The target was a response regulator transcription factor from a Chloroflexota bacterium.

Target sequence: MVSFLQNWIGRSRSLALDTLTDREKQILILVAQGLSNTEIAKYLVISEKTVRNHITHILAKLGLSTRAELIATAWRNGWLTNL

Starting nanobody, numbered sequentially along the chain: EVQLVESGGGLVQPGGSLRLSCAASGRTSSVESMAWFRQAPGQEREFVAGILLNYDINLYADSVRGRFTNSRDNSKNTLYLQMNSLRAEDTAVYYCAALRSFFVRRLIKPSGLDYWGQGTLVTVSS

Predicted structure:
Amino acid sequence: MVSFLQNWIGRSRSLALDTLTDREKQILILVAQGLSNTEIAKYLVISEKTVRNHITHILAKLGLSTRAELIATAWRNGWLTNL
Amino acid sequence: EVQLVESGGGLVQPGGSLRLSCAASGRTSSVESMAWFRQAPGQEREFVAGILLNYDINLYADSVRGRFTNSRDNSKNTLYLQMNSLRAEDTAVYYCAALRSFFVRRLIKPSGLDYWGQGTLVTVSS
């Protein structure tokens, strides 16, 4: 039972990250490092509006409400090493 | 430990193109990001372009956006910089650098890098 539950939880976490597009994963990595939307837009050569839209979609897909929650969750769960 | 060797520099007219190469050898598995810097006479090294290798995230300075493109050949441990629409102000010695972390704020500062190549001269002149 415990082994099955631990494995299922791990797969669910992996599946949640799998709902992100490649670009959304890239945005997540940069957000988790504390870069602003302006900095992300500058370095990735995209508009700031596009960055905001990606962050909104990332939050929705992960069931999170705020940028700060996203950053904390990414580091707590080790998503930066497992993407 | 990690050795970086740049090549591909030369003399080119404004509007021309060059491709720089950076061949990495040694303990390359410890490298998580790489960058191109450039230094014009009398100036400090400035960030040009970078890559977070495990995430395939390419980063560009404002001065080169839309004109320069990173690419790589993983089988050869080689990073390329394709430079198009070259201008006189692109004249500089170009350096390849490597970092054992993926933190952008270290990657974009010369003082944050772990390894440096010797540089390759690019001259854009009519």

All structures and binding outcomes here were computational predictions, not measurements.

## Step 1: N54→K/I108→V

The nanobody's N54, in CDR2, had no steady contact with the target, while I108, in CDR3, rested against target Y43. Together the replacements were predicted to improve binding, and this variant became the parent, the design on which later steps built. K54 formed a hydrogen bond to the backbone of target T81, V108 kept the Y43 contact, and binder V104 also reached Y43. Lysine's longer reach plausibly helped, although neither replacement was tested alone.

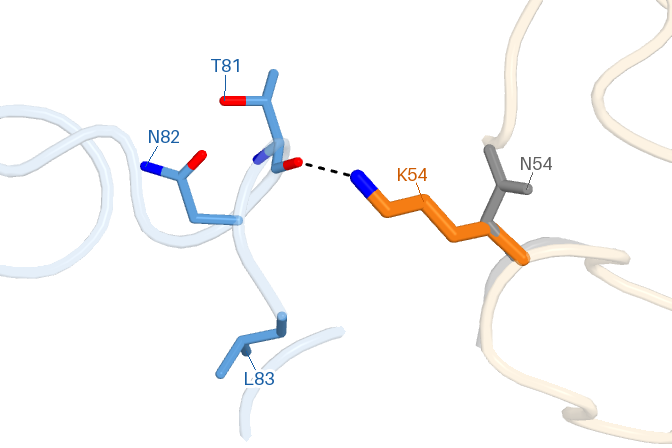
N54→K is shown near target T81, N82 and L83, with the old side chain gray, the new one orange and target residues blue. These views use one predicted model apiece and draw its polar contacts as dashes; some don't hold up in repeat predictions, and the text doesn't count them.

## Step 2: Y55→G/F103→E

Y55, in CDR2, packed against target I29 and L83 and hydrogen-bonded to the L80 backbone. F103, in CDR3, lay against target Q33 and W75. Predicted binding was reduced. G55 made only a backbone hydrogen bond to target Q26, and E103 hardly reached Q33. Removing both aromatic rings probably left a largely nonpolar surface poorly covered.

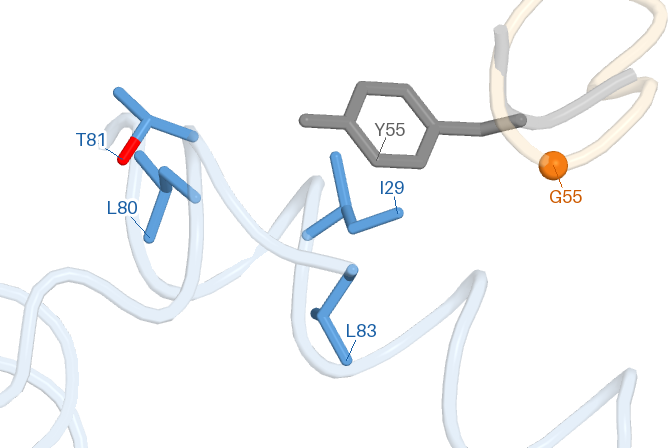
Y55→G is shown with target I29, L80, T81 and L83.

## Step 3: F103→L/V104→I

Next to F103 and its contacts with target Q33 and W75, V104 touched target L35 and Y43 and bonded to Q33 through its backbone. The variant was a far poorer predicted binder. L103 lost W75 and only grazed Q33, while I104 kept the backbone bond and packed against target L30, Q33 and L35. Either the lost ring or the added bulk could have been responsible, so staying hydrophobic was apparently not enough.

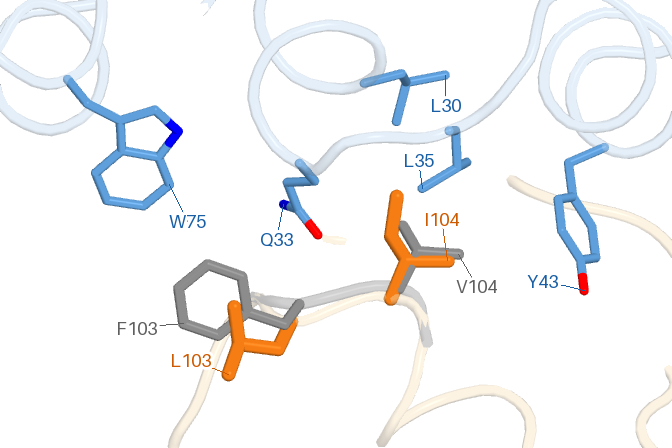
F103→L/V104→I is shown with target L30, Q33, L35, Y43 and W75.

## Step 4: L52→E/F102→G

L52, in CDR2, only brushed target I29, L30 and Q33. F102, in CDR3, packed against target Q33 and L80 and made a backbone hydrogen bond to Q33. This pair was predicted to boost binding and became the new parent. E52 barely reached the target, but the G102 backbone bonded to both Q33 and T81, and binder E32 gained hydrogen bonds to target N82. Glycine may have let the loop settle closer, though the two replacements were not separated.

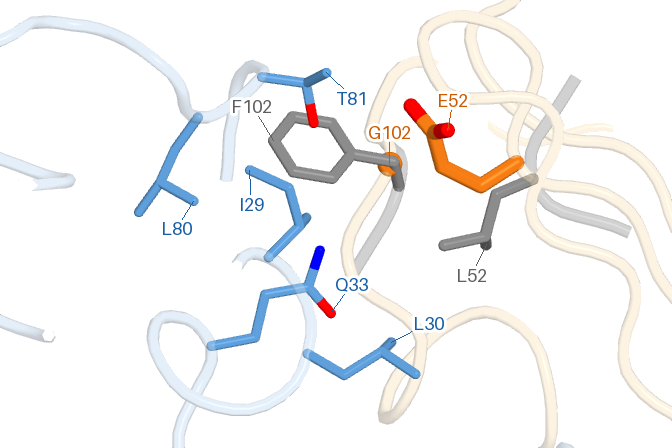
L52→E/F102→G is shown with target I29, L30, Q33, L80 and T81.

## Step 5: I57→R

I57, in CDR2, nestled against Q26, I29 and L30 on a target helix. Arginine was predicted to impair binding severely, and no reliable binding pose emerged. A long, charged side chain was probably a poor fit for this mostly hydrophobic patch.

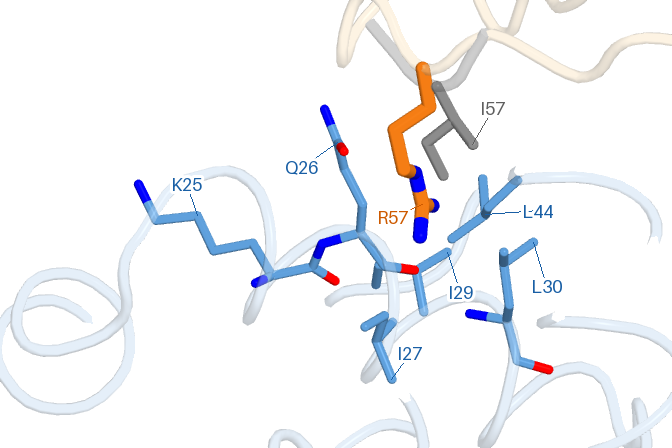
I57→R, overlaid on the parent's pose, is shown with target Q26, I29, L30 and L44.

## Step 6: V104→M

In the current parent, V104 packed against target L30 and L35, with its backbone bonded to Q33. The methionine variant was predicted to bind much more weakly. M104 kept L30 and the backbone bond but lost L35, and binder Y55 and Y60 lost their packing against target W79 and V45. Together with step 3, this suggested a site with little room for anything larger than valine.

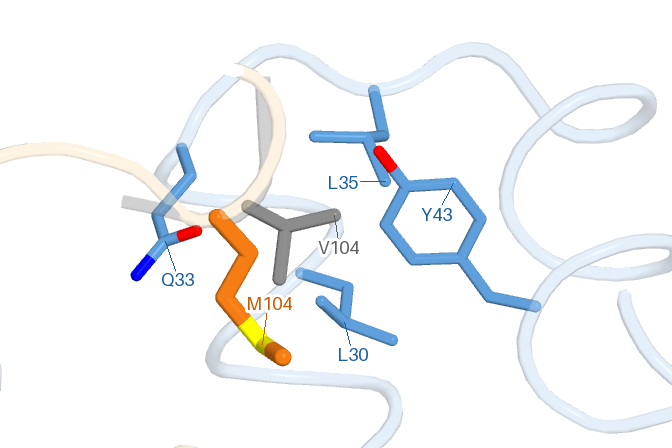
V104→M is shown with target L30, Q33, L35 and Y43.

## Step 7: L59→Y/R105→F

L59, in CDR2, leaned on target Y43. R105, in CDR3, formed a salt bridge with target E39, hydrogen-bonded to the G34 backbone and touched L35. Predicted binding was sharply reduced, and the complex could not be modelled with confidence. Tyrosine might have crowded Y43, or phenylalanine might have suited the polar surroundings of E39 poorly.

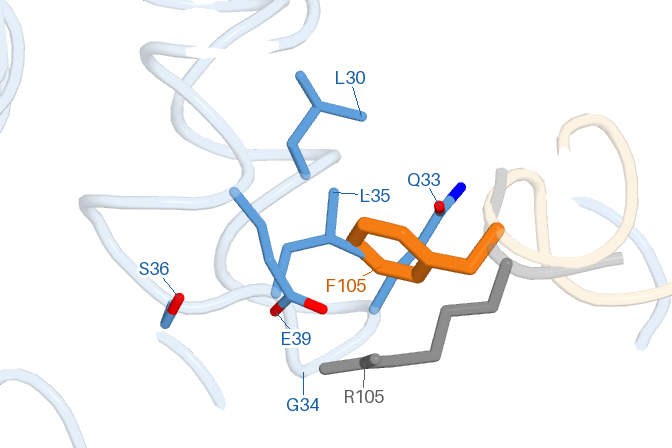
R105→F, overlaid on the parent's pose, is shown with target G34, L35, S36 and E39.

## Step 8: E32→K

E32, in CDR1, hydrogen-bonded to target T81 and N82 and packed against N82. Lysine made a better predicted binder, which became the parent. K32 kept only the packing, but binder K54 regained its bond to the T81 backbone, and binder Y55 and F103 gained contact with target L83 and L80, respectively. Some other contacts were lost. The benefit may have come from neighbouring residues fitting better against the end of the target chain.

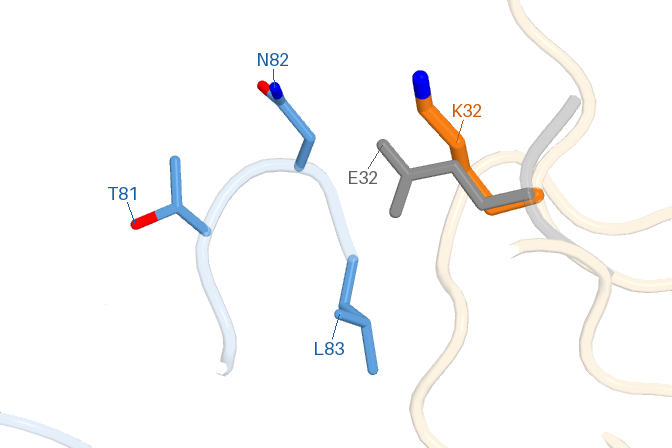
E32→K is shown with target T81, N82 and L83.

## Step 9: K54→R

K54 bonded to the backbone of target T81 and packed against L83. With arginine, predicted binding was essentially unchanged, so the parent was kept. R54 reproduced both interactions, suggesting that either long, basic side chain could serve here.

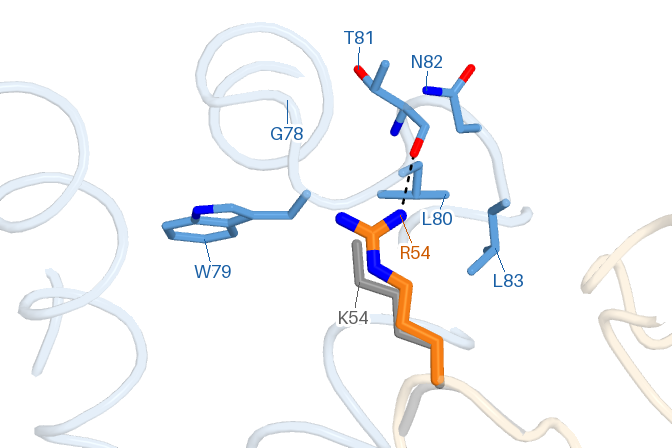
K54→R is shown with target residues G78 to L83.

## Step 10: Y55→W

Y55 now packed against target I29 and L83, bonded to the W79 backbone and used its own backbone to bond to Q26. Tryptophan left predicted binding about the same and was not carried forward. W55 kept I29 and Q26 but traded W79 and L83 for target L17 and K25. The new packing may have offset what was lost.

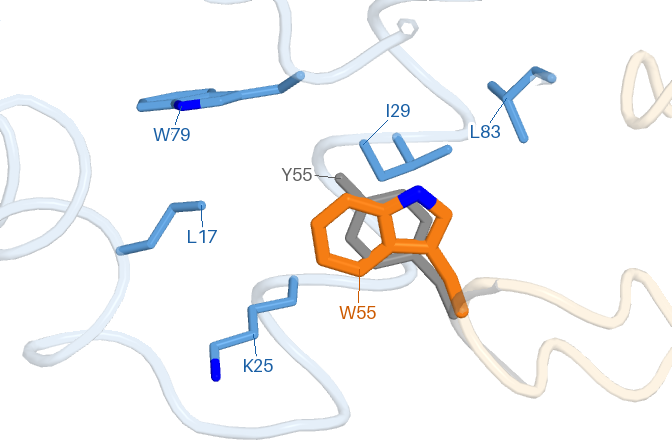
Y55→W is shown with target L17, K25, I29, W79 and L83.

## Step 11: R105→N

This replacement concerned R105 alone, with its salt bridge to target E39 and its contacts with G34 and L35. Predicted binding was largely unchanged, and the parent stayed. N105 only skimmed target Q33 and L35. The salt bridge therefore seemed to add little, as is common when charged groups can also interact with water.

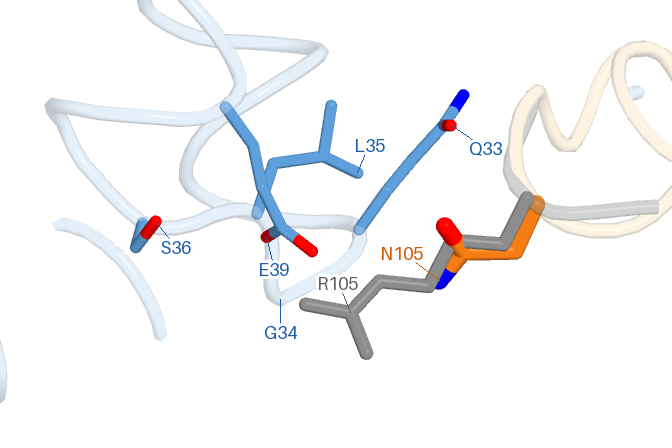
R105→N is shown with target Q33, G34, L35, S36 and E39.

## Step 12: I57→N/F103→K

I57 covered target Q26, I29 and L30, while F103 by now contacted target Q33, W75, L80 and L83. The replacements were predicted to diminish binding greatly, leaving no dependable pose. Both put polar groups where hydrophobic side chains had packed, and either could have destabilized the interface.

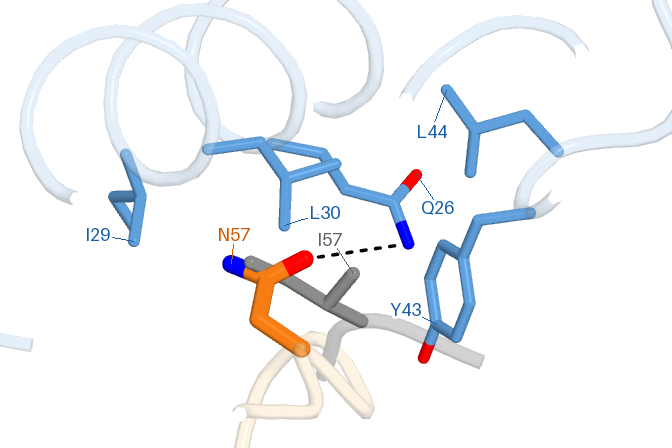
I57→N is shown with target Q26, I29, L30, Y43 and L44.

## Step 13: Y55→V/L99→A

Y55 spanned target Q26, I29, W79 and L83, whereas L99, in CDR3, had no steady target contact. The variant was predicted to bind far more weakly. V55 stayed with Q26 and I29 but lost W79 and L83, and the binder's framework residues F47 and Y60 lost their contacts with target Y43. Valine was probably too short to stand in for the ring, although A99, still clear of the target, might have altered the shape of CDR3.

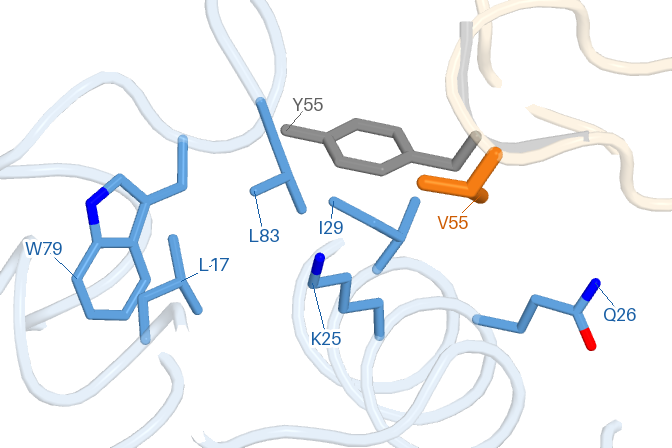
Y55→V is shown with target L17, K25, Q26, I29, W79 and L83.

## Step 14: D56→E/G102→D

D56, in CDR2, and G102 used their backbones to hydrogen-bond to target Q26 and Q33, respectively. The pair was predicted to impair binding substantially. Both bonds survived, but binder K54 lost its bond to target T81, and Y55 lost L83. A charged side chain at 102 may have disturbed this corner of the interface, though a contribution from E56 could not be excluded.

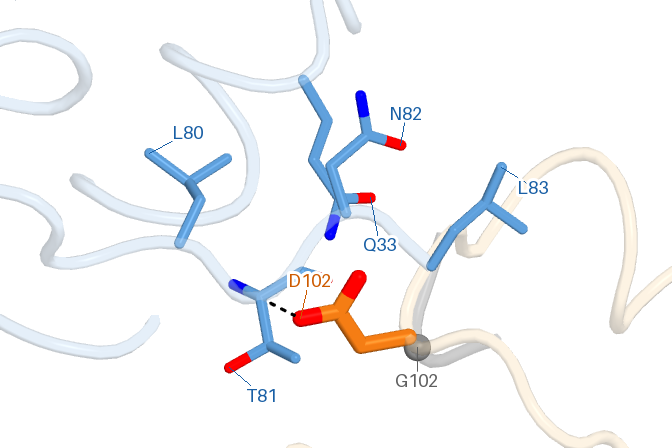
G102→D is shown with target Q33, L80, T81, N82 and L83.

## Step 15: N58→L

N58, in CDR2, made only glancing contact with target Y43 and L44. Leucine was predicted to make little difference to binding and was not retained. L58 was just as peripheral, so its added hydrophobicity probably had little to act on.

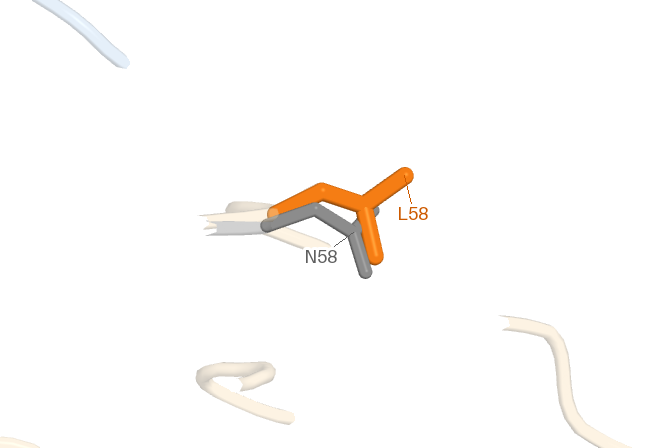
N58→L is shown with no target residue close enough to be drawn.

## Step 16: I57→L/R105→L

I57 sat against target Q26, I29 and L30, and R105 engaged target G34, L35 and E39. The double leucine variant was a much poorer predicted binder, with no trustworthy pose. Since asparagine had been tolerated at 105, isoleucine's particular branching at 57 may have mattered. However, a hydrophobic residue at 105 had also featured in step 7, so the cause remained uncertain.

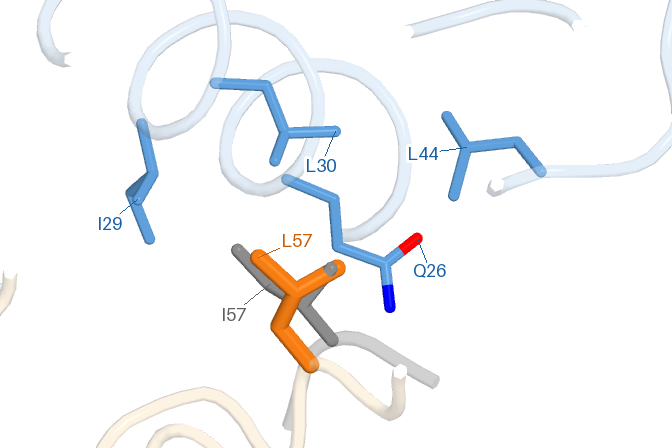
I57→L is shown with target Q26, I29, L30 and L44.

## Step 17: G102→P

G102 contacted the target only through its backbone bond to Q33. Proline was predicted to diminish binding. P102 kept that bond and touched target L83, but binder K54, Y55 and F103 lost their contacts with target T81, L83 and L80, respectively. As with aspartate, a side chain here seemed to displace its neighbours from the end of the target chain.

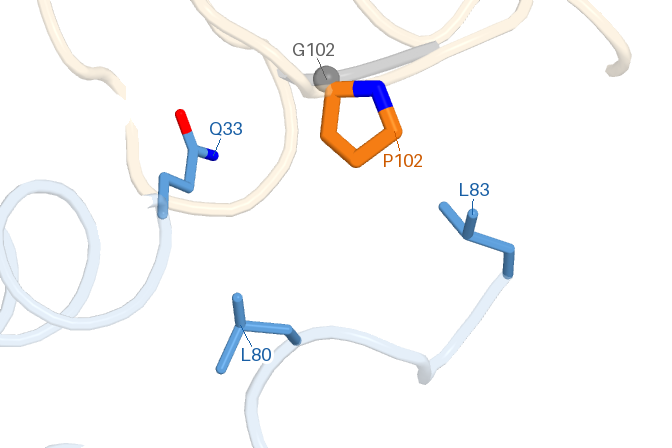
G102→P is shown with target Q33, L80 and L83.

## Step 18: L59→V/G102→F

L59 packed against target Y43, and G102 bonded to target Q33; phenylalanine at 102 restored the starting residue. Predicted binding was greatly reduced. V59 still touched Y43, and F102 kept the Q33 bond and packed against target L80. However, binder F103 lost L80, K54 lost T81 and F47 lost Y43. This fitted a preference for glycine at 102, although V59 may have shared the cost.

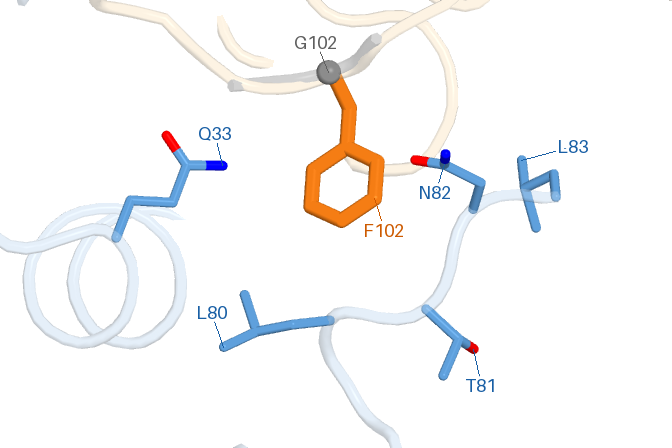
G102→F is shown with target Q33, L80, T81, N82 and L83.

## What the predictions favored

The best design was the parent from step 8, carrying E32→K/L52→E/N54→K/F102→G/I108→V. It had a confidently modelled interface and was predicted to bind far more tightly than the starting nanobody.

Final sequence: EVQLVESGGGLVQPGGSLRLSCAASGRTSSVKSMAWFRQAPGQEREFVAGIELKYDINLYADSVRGRFTNSRDNSKNTLYLQMNSLRAEDTAVYYCAALRSGFVRRLVKPSGLDYWGQGTLVTVSS

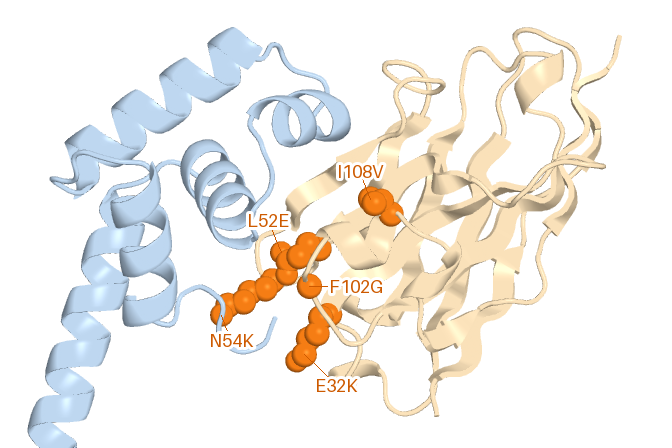
The whole final complex is shown with the target pale blue, the binder pale orange and the side chains that differ from the start as orange spheres.

The predictions favored closely fitted hydrophobic packing on this target: binder I57 against target Q26, I29 and L30, and a compact V104 against L30 and L35. They also favored aromatic rings, with tyrosine or tryptophan at binder position 55 over target I29, and F103 against target Q33, W75, L80 and L83, although 103 was only ever changed alongside another position. Backbone hydrogen bonds to target Q26, Q33 and Y43 supported this packing, and binder F47, L59 and V108 surrounded Y43.

Near target T81 to L83, the predictions favored lysine over glutamate at binder position 32, lysine or arginine at 54, and glycine at 102. Position 58 tolerated leucine, and 105 could give up its salt bridge for asparagine. The changes to avoid were those that accompanied weaker predicted binding: replacing I57, enlarging V104, removing the rings at 55 or 103, putting a side chain back at 102 and, less certainly, changing L59 or making 105 hydrophobic.